# Tuning a minibinder against UPF0237 protein HMPREF9129_1571

The target is HMPREF9129_1571, a UPF0237 protein from Bacillota. Its binding site spans a face of β-strands and the neighbouring loops and helices, mixing hydrophobic side chains with polar and charged ones.

Target sequence: MKAILTIIGKDFTGIVYRTSELLVKYNINILDINQTIMDDKFTAMMMVDLTNANTTFTEVVEGFDKLGEEIGVYIKIQNEDIFNKMHRI

The 93-residue minibinder meets this site with two helices and an N-terminal loop.

Starting binder: SNANKIPAGDLKKQIVTLMTEASKMFLKPVKKYAKTEKEFEIAEKNLKLIKEDWVEIAREAAKKFGVKDPKEILEAVEDVYKKFLRKIKKLAQ

In silico complex, binder last:
Amino acid sequence: MKAILTIIGKDFTGIVYRTSELLVKYNINILDINQTIMDDKFTAMMMVDLTNANTTFTEVVEGFDKLGEEIGVYIKIQNEDIFNKMHRI
Amino acid sequence: SNANKIPAGDLKKQIVTLMTEASKMFLKPVKKYAKTEKEFEIAEKNLKLIKEDWVEIAREAAKKFGVKDPKEILEAVEDVYKKFLRKIKKLAQ
Repeated sequence: MKAILTIIGKDFTGIVYRTSELLVKYNINILDINQTIMDDKFTAMMMVDLTNANTTFTEVVEGFDKLGEEIGVYIKIQNEDIFNKMHRI
Repeated sequence: SNANKIPAGDLKKQIVTLMTEASKMFLKPVKKYAKTEKEFEIAEKNLKLIKEDWVEIAREAAKKFGVKDPKEILEAVEDVYKKFLRKIKKLAQ
């Protein structure tokens, strides 16, 4: 099962470290990272693999919500299923 | 922090960048696998759901970063959606 982690904020240096640290805690692999820095603005989109996650998707969502509040960035995790559901192909 | 604000114009650029990348990721399997009119109709429906997710993201991010009126950002979300909808309709021709 795949998900997309969306990050919007201002600070660059600590954001990637803190998000990766939490992913490792949940045993979630990063499949791809797309990031853009505009002056002091940071955006990132990470495709992640939840197949071997050691917890529930609900707890992962709550964990990233808490992290976003702690470090002052917007973080959203979305199940990738609606992006890749081409059942009739 | 008290200074956790992003000007509306900058947040718009961040949202457009991210939504464009998400839409490209979605369009890739549509280009590769969709063949029938029904499959393209499903792709258009799913793109609209993606746009609705980005409306929600835009509103939440606007609130978090102190943008009182997200109108310009929401208009940009709609514009990205229409751009990719046109791409799907072209593939269906």

All structures and effects on binding here are computed rather than measured, so they may be mistaken. Each trial mutates the baseline, the best binder so far, and is compared with it.

## Trial 1: I6T

I6T is expected to reduce affinity. The binder's Ile6 rests against target Gly9 and Lys41, whereas the smaller, polar threonine finds no lasting contact. The loop's hydrogen bonds to target Lys10 and Gly72 also vanish, suggesting that isoleucine anchors it.

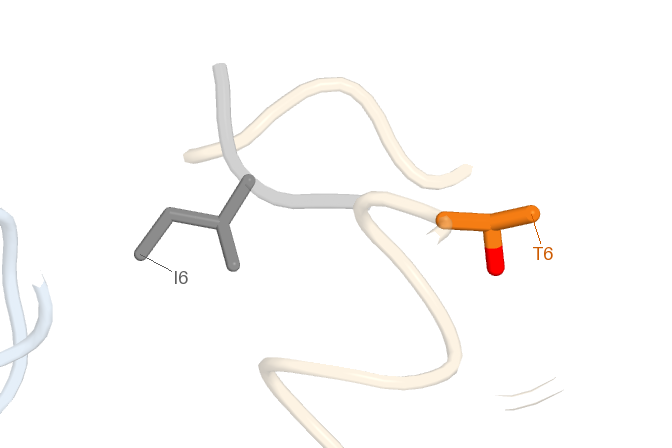
I6T with the old binder laid onto the new pose, old side chain gray and new orange; target residues, blue in other close-ups, are too distant to appear. These views use one predicted model apiece and draw its polar contacts as dashes; a bond that most other predictions lack is treated as absent in the text.

## Trial 2: K13Y, Q14E, I57N and K64L

Together, K13Y, Q14E, I57N and K64L rank far lower. No reliable pose emerges. In the baseline, binder Gln14 hydrogen-bonds to the backbone of target Gly9 and Phe42. Glutamate lacks glutamine's hydrogen-bond donor, a plausible cost, though any of the mutations could contribute.

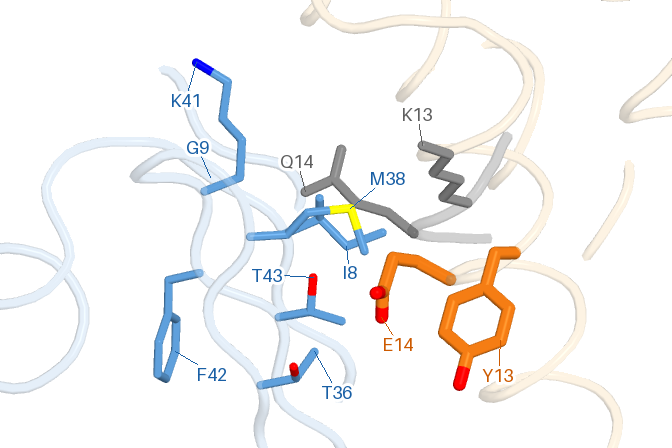
Q14E and K13Y with target Gly9, Met38 and Phe42.

## Trial 3: P7A, D10E, T17S and F26H

Combining P7A, D10E, T17S and F26H is predicted to destabilize the complex greatly. Beforehand, binder Asp10 forms a salt bridge with target Lys41, and binder Phe26 lies against target Phe83. The variant cannot be placed with confidence, so its contacts offer no explanation.

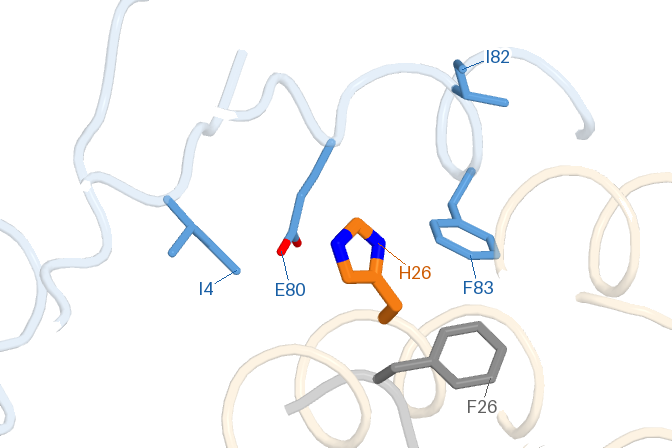
F26H with target Ile4, Glu80, Ile82 and Phe83.

## Trial 4: T17W

T17W leaves predicted affinity about the same. Thr17, on the binder's first helix, only grazes target Thr36 and Thr43, while tryptophan covers both and reaches Asn34, Gln35 and Met38. Contacts elsewhere are both gained and lost, perhaps cancelling the benefit. Threonine stays.

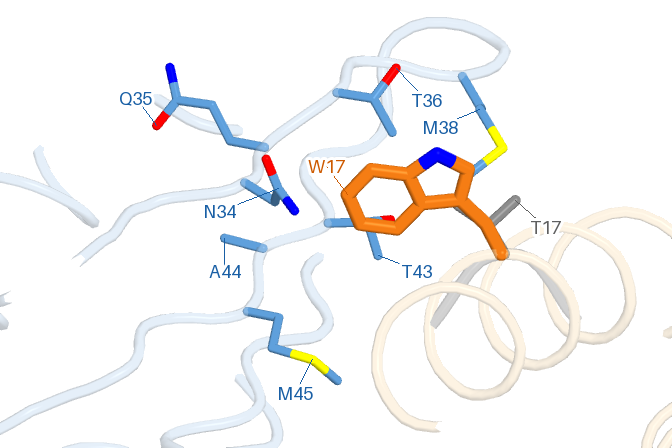
T17W with target Asn34, Gln35, Thr36, Met38 and Thr43.

## Trial 5: L11A, I15H, L18Y and A22K

L11A, I15H, L18Y and A22K are expected to reduce affinity sharply. The binder's Leu18 and Ala22 originally meet target Met45, and Leu18 also covers target Ile8. The new pose is uncertain, but larger polar or charged groups probably suit this hydrophobic patch poorly.

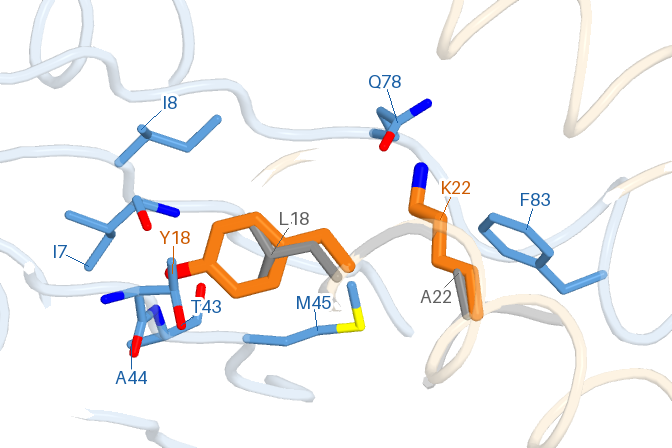
L18Y and A22K laid onto the earlier pose, with target Ile8, Thr43 and Met45.

## Trial 6: Y33I

With Y33I, the ranking is essentially unchanged. Binder position 33 trades a glancing contact with target Ile89 for packing against His87. The exchange appears neutral and is not kept.

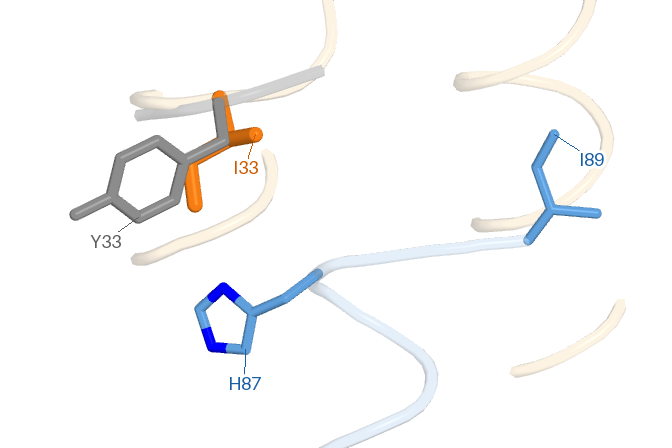
Y33I with target His87 and Ile89.

## Trial 7: L18K, F26T, D53A and E60R

The variant carrying L18K, F26T, D53A and E60R ranks much lower. It adopts a different pose, with binder position 18 moving from the target's strands to its Ile82 and Phe83. Binder Glu60's salt bridge to target Lys76 is gone, and the new arginine sits near the like-charged target Lys2. The added positive charges may disfavor the original arrangement.

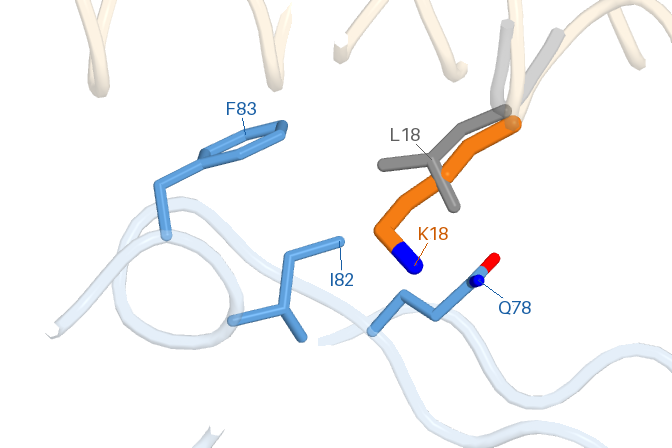
L18K with target Gln78, Ile82 and Phe83, the old binder laid onto the new pose.

## Trial 8: Q14A, F26L, I57H and F65Y

Q14A, F26L, I57H and F65Y are predicted to destabilize the complex substantially. The binder's new His57 and Tyr65 both hydrogen-bond to target Tyr74. However, alanine cannot replace binder Gln14's bonds to the target backbone, and binder Leu18 and Trp54 lose target Met45. These losses may outweigh the gains.

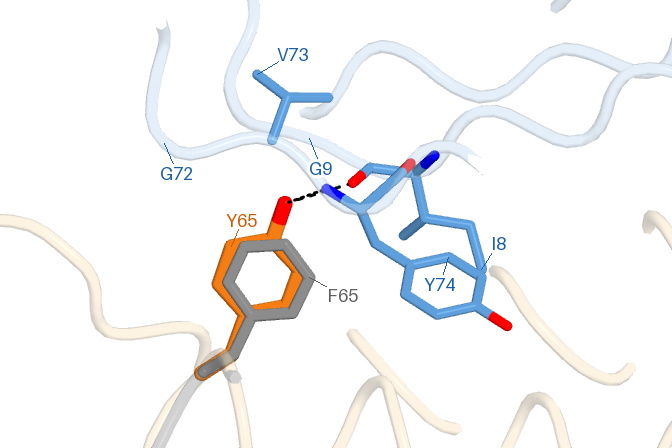
F65Y with target Ile8, Gly9, Val73 and Tyr74.

## Trial 9: T17R

T17R ranks about level with the baseline and is not adopted. Arginine turns a marginal contact with target Thr36 into packing and a hydrogen bond. The cost of ordering and desolvating this long side chain may absorb the gain.

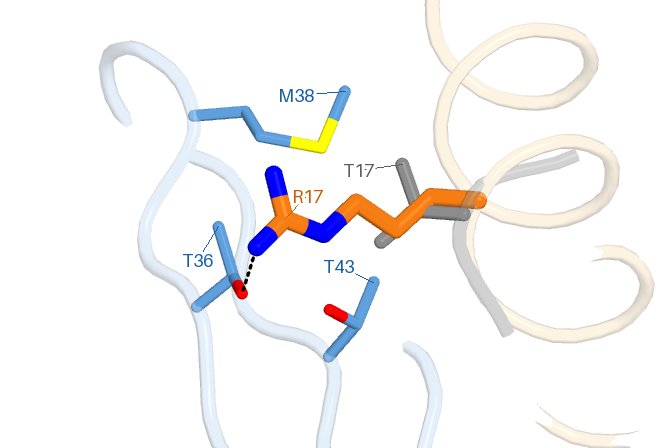
T17R with target Thr36, Met38 and Thr43.

## Trial 10: L18Q, E21I, F26W and F65M

As a set, L18Q, E21I, F26W and F65M are expected to reduce affinity greatly. Binder Gln18 hydrogen-bonds to target Thr43 and Ala44 but gives up leucine's contact with target Ile8. Binder Met65 keeps only target Val73, where phenylalanine also covers Ile8, Gly9 and Tyr74. Lost hydrophobic packing is a likely contributor.

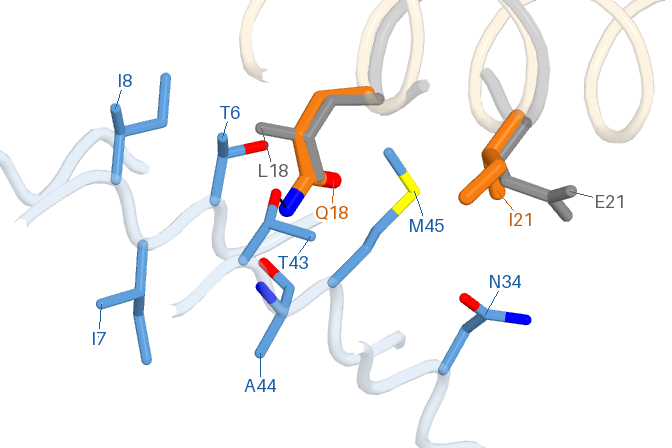
L18Q and E21I with target Asn34, Thr43, Ala44 and Met45.

## Trial 11: K64E

K64E alone ranks far lower. Lys64, on the binder's second helix, lies along target Val73 and Tyr74, while the variant has no dependable pose. Repulsion between the new glutamate and nearby target Glu69 is one possible cause.

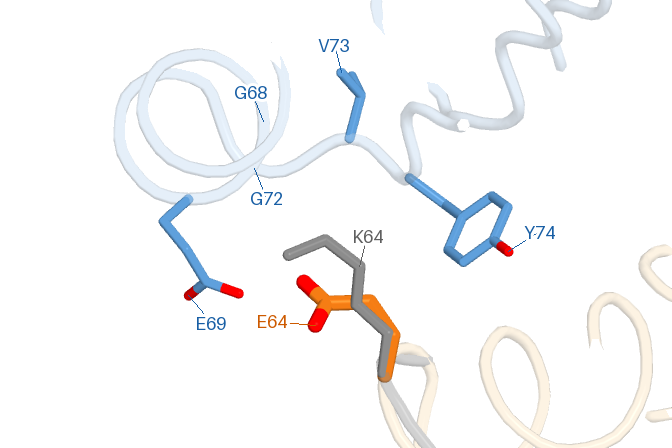
K64E laid onto the earlier pose, with target Glu69, Val73 and Tyr74.

## Trial 12: P29D

P29D makes little difference to predicted stability. Binder Pro29 has no persistent target contact, and aspartate merely brushes target Met86, probably too lightly to matter. Proline remains.

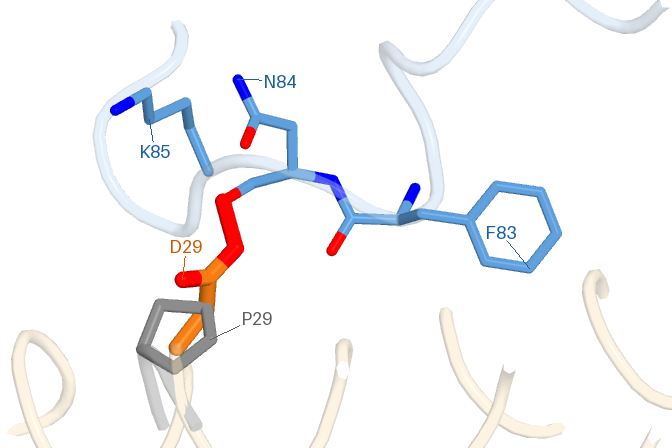
P29D with target Phe83, Asn84 and Lys85.

## Trial 13: K64I

K64I is predicted to destabilize the complex. The pose shifts, taking binder position 64 from target Val73 and Tyr74 to Ile8 and Gly9. Binder Gln14 gains hydrogen bonds, but the N-terminal loop loses those to target Lys10 and Gly72. A branched hydrophobic residue seems a poor substitute for long, charged lysine.

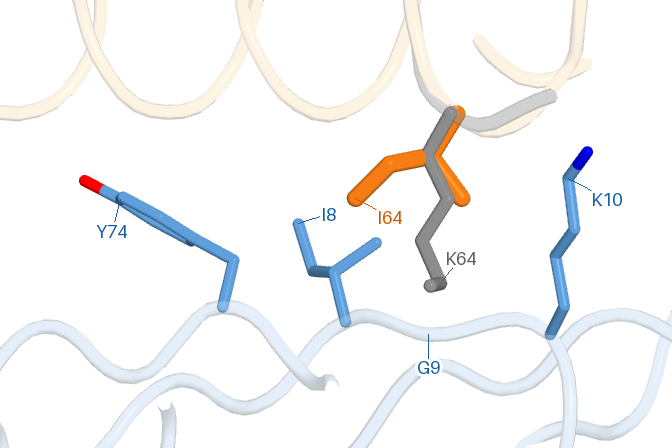
K64I with target Ile8, Gly9, Lys10 and Tyr74, the old binder laid onto the new pose.

## Trial 14: E60V

E60V is expected to reduce affinity. Valine still touches target Tyr74 but cannot reproduce glutamate's hydrogen bond to it or the salt bridge to target Lys76. Binder Glu56 loses its bridge to that lysine too. Packing alone appears insufficient here.

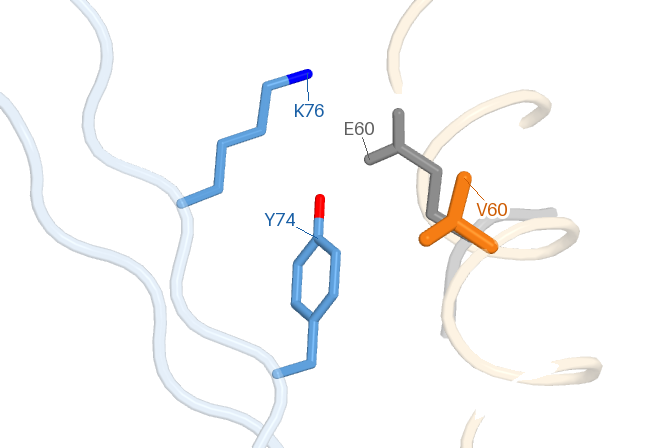
E60V with target Tyr74 and Lys76.

## Trial 15: L11M, K13A, E60Q and K64R

With L11M, K13A, E60Q and K64R, the design ranks lower. Binder Gln60 retains the hydrogen bond to target Tyr74, but the salt bridges to target Lys76 disappear again. Binder Arg64 exchanges lysine's packing for a hydrogen bond to the backbone of target Val73. This fits a need for negative charge at binder position 60, without isolating it.

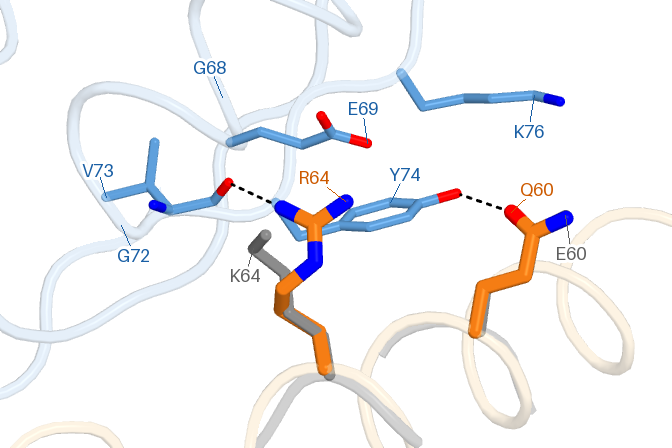
K64R and E60Q with target Val73, Tyr74 and Lys76.

## Trial 16: E21T

E21T is expected to enhance affinity. Glu21, on the binder's first helix, scarcely reaches target Asn34 and Met45, whereas threonine settles against Asn34. Binder Lys13 meanwhile loses contact with target Met38. A compact, neutral residue may fit better than a charge with no partner. This variant becomes the baseline.

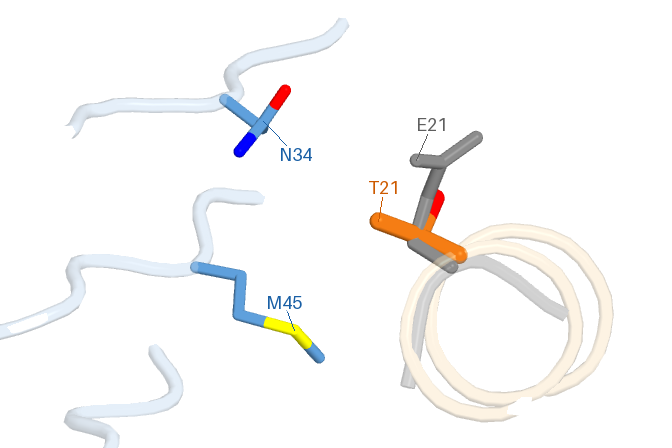
E21T with target Asn34 and Met45.

## Trial 17: A43F

Adding A43F ranks lower and is not carried forward. In the current baseline, binder Ala43 sits against target Met86. Phenylalanine only skims target Met86, Arg88 and Ile89, suggesting that the ring cannot fit where the methyl group does.

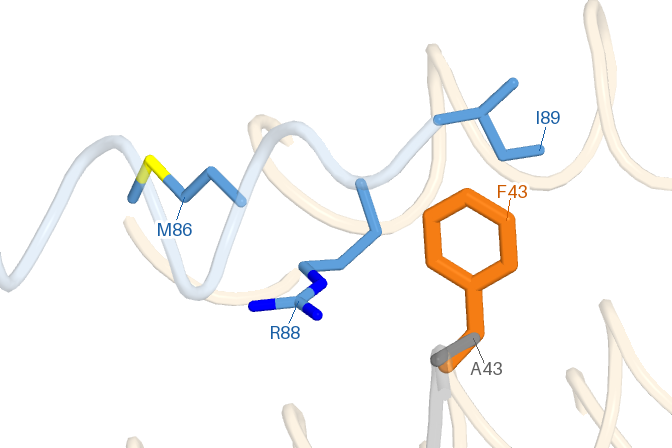
A43F with target Met86, Arg88 and Ile89.

## Trial 18: F26H, E39Q, I42K and D53N

F26H, E39Q, I42K and D53N together are predicted to stabilize the complex. Binder position 26 leaves target Phe83: the histidine hydrogen-bonds to the backbone of target Lys85 and lies against Met86, with which it also shares a main-chain hydrogen bond.

Binder Lys42 reaches target Ile89, where isoleucine has no steady contact, while binder Gln39 remains peripheral. Binder Asn53 hydrogen-bonds to target Gln78 and contacts Ile82, both only lightly touched by the baseline's aspartate.

Closer engagement of the target's C-terminal region may explain the gain, but no single mutation can be credited. Indeed, F26H also belongs to the much lower-ranked set in trial 3. All four mutations join E21T in the baseline.

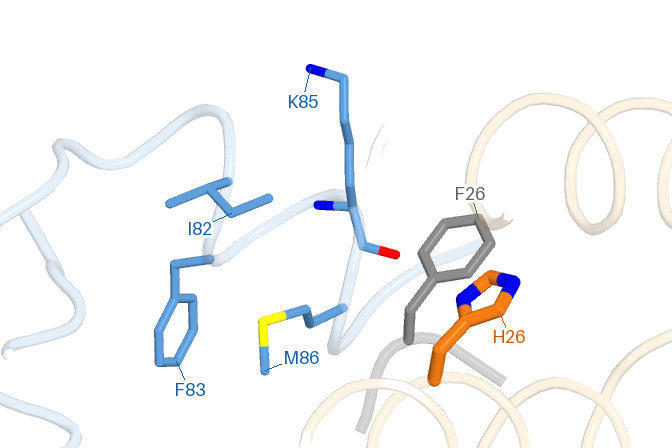
F26H with target Ile82, Phe83, Lys85 and Met86.

## Trial 19: Q14V, I15F, P29T and K64T

Q14V, I15F, P29T and K64T are expected to reduce affinity. Binder Phe15 gains packing with target Ile8, and binder Thr29 hydrogen-bonds to the backbone of target His87. Yet valine forfeits binder Gln14's hydrogen bonds, and binder Thr64 loses lysine's packing and its salt bridge with target Glu69. The losses probably dominate, and the baseline stands.

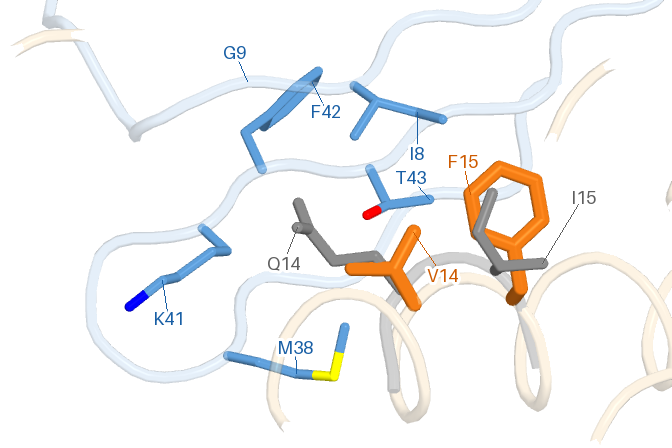
Q14V and I15F with target Ile8, Gly9, Met38 and Phe42.

## The resulting design

The best design overall comes from trial 18. It carries E21T, F26H, E39Q, I42K and D53N, ranks higher than the start, and has a confidently predicted interface.

Final binder: SNANKIPAGDLKKQIVTLMTTASKMHLKPVKKYAKTEKQFEKAEKNLKLIKENWVEIAREAAKKFGVKDPKEILEAVEDVYKKFLRKIKKLAQ

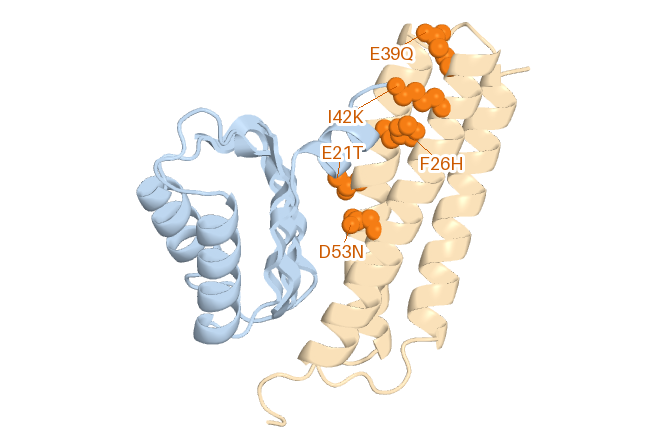
The final complex, target pale blue and binder pale orange, with side chains that differ from the start as orange spheres.

## What this target wants from a binder

The predictions favor a hydrophobic core, with binder Leu18, Trp54 and Phe65 covering the target's strands around Ile8, Met45 and Tyr74. Beside it, binder Gln14 supplies an amide that bonds to the target backbone. Every variant replacing binder Gln14, Leu18 or Phe65 ranks lower, though always with other mutations present.

Single mutations give clearer support for hydrophobic Ile6 in the binder's loop, acidic Glu60 facing target Tyr74 and Lys76, and long, positive Lys64 near target Glu69. Small side chains are favored at binder positions 21 (threonine) and 43 (alanine). Toward the target's C-terminus, binder His26, Gln39, Lys42 and Asn53 are favored as a group.

The predictions argue against polar substitutions in the core, removing the charge at binder position 60, reversing it at 64, and adding bulk at 43. Extra contacts alone, as at binder position 17, need not improve predicted affinity.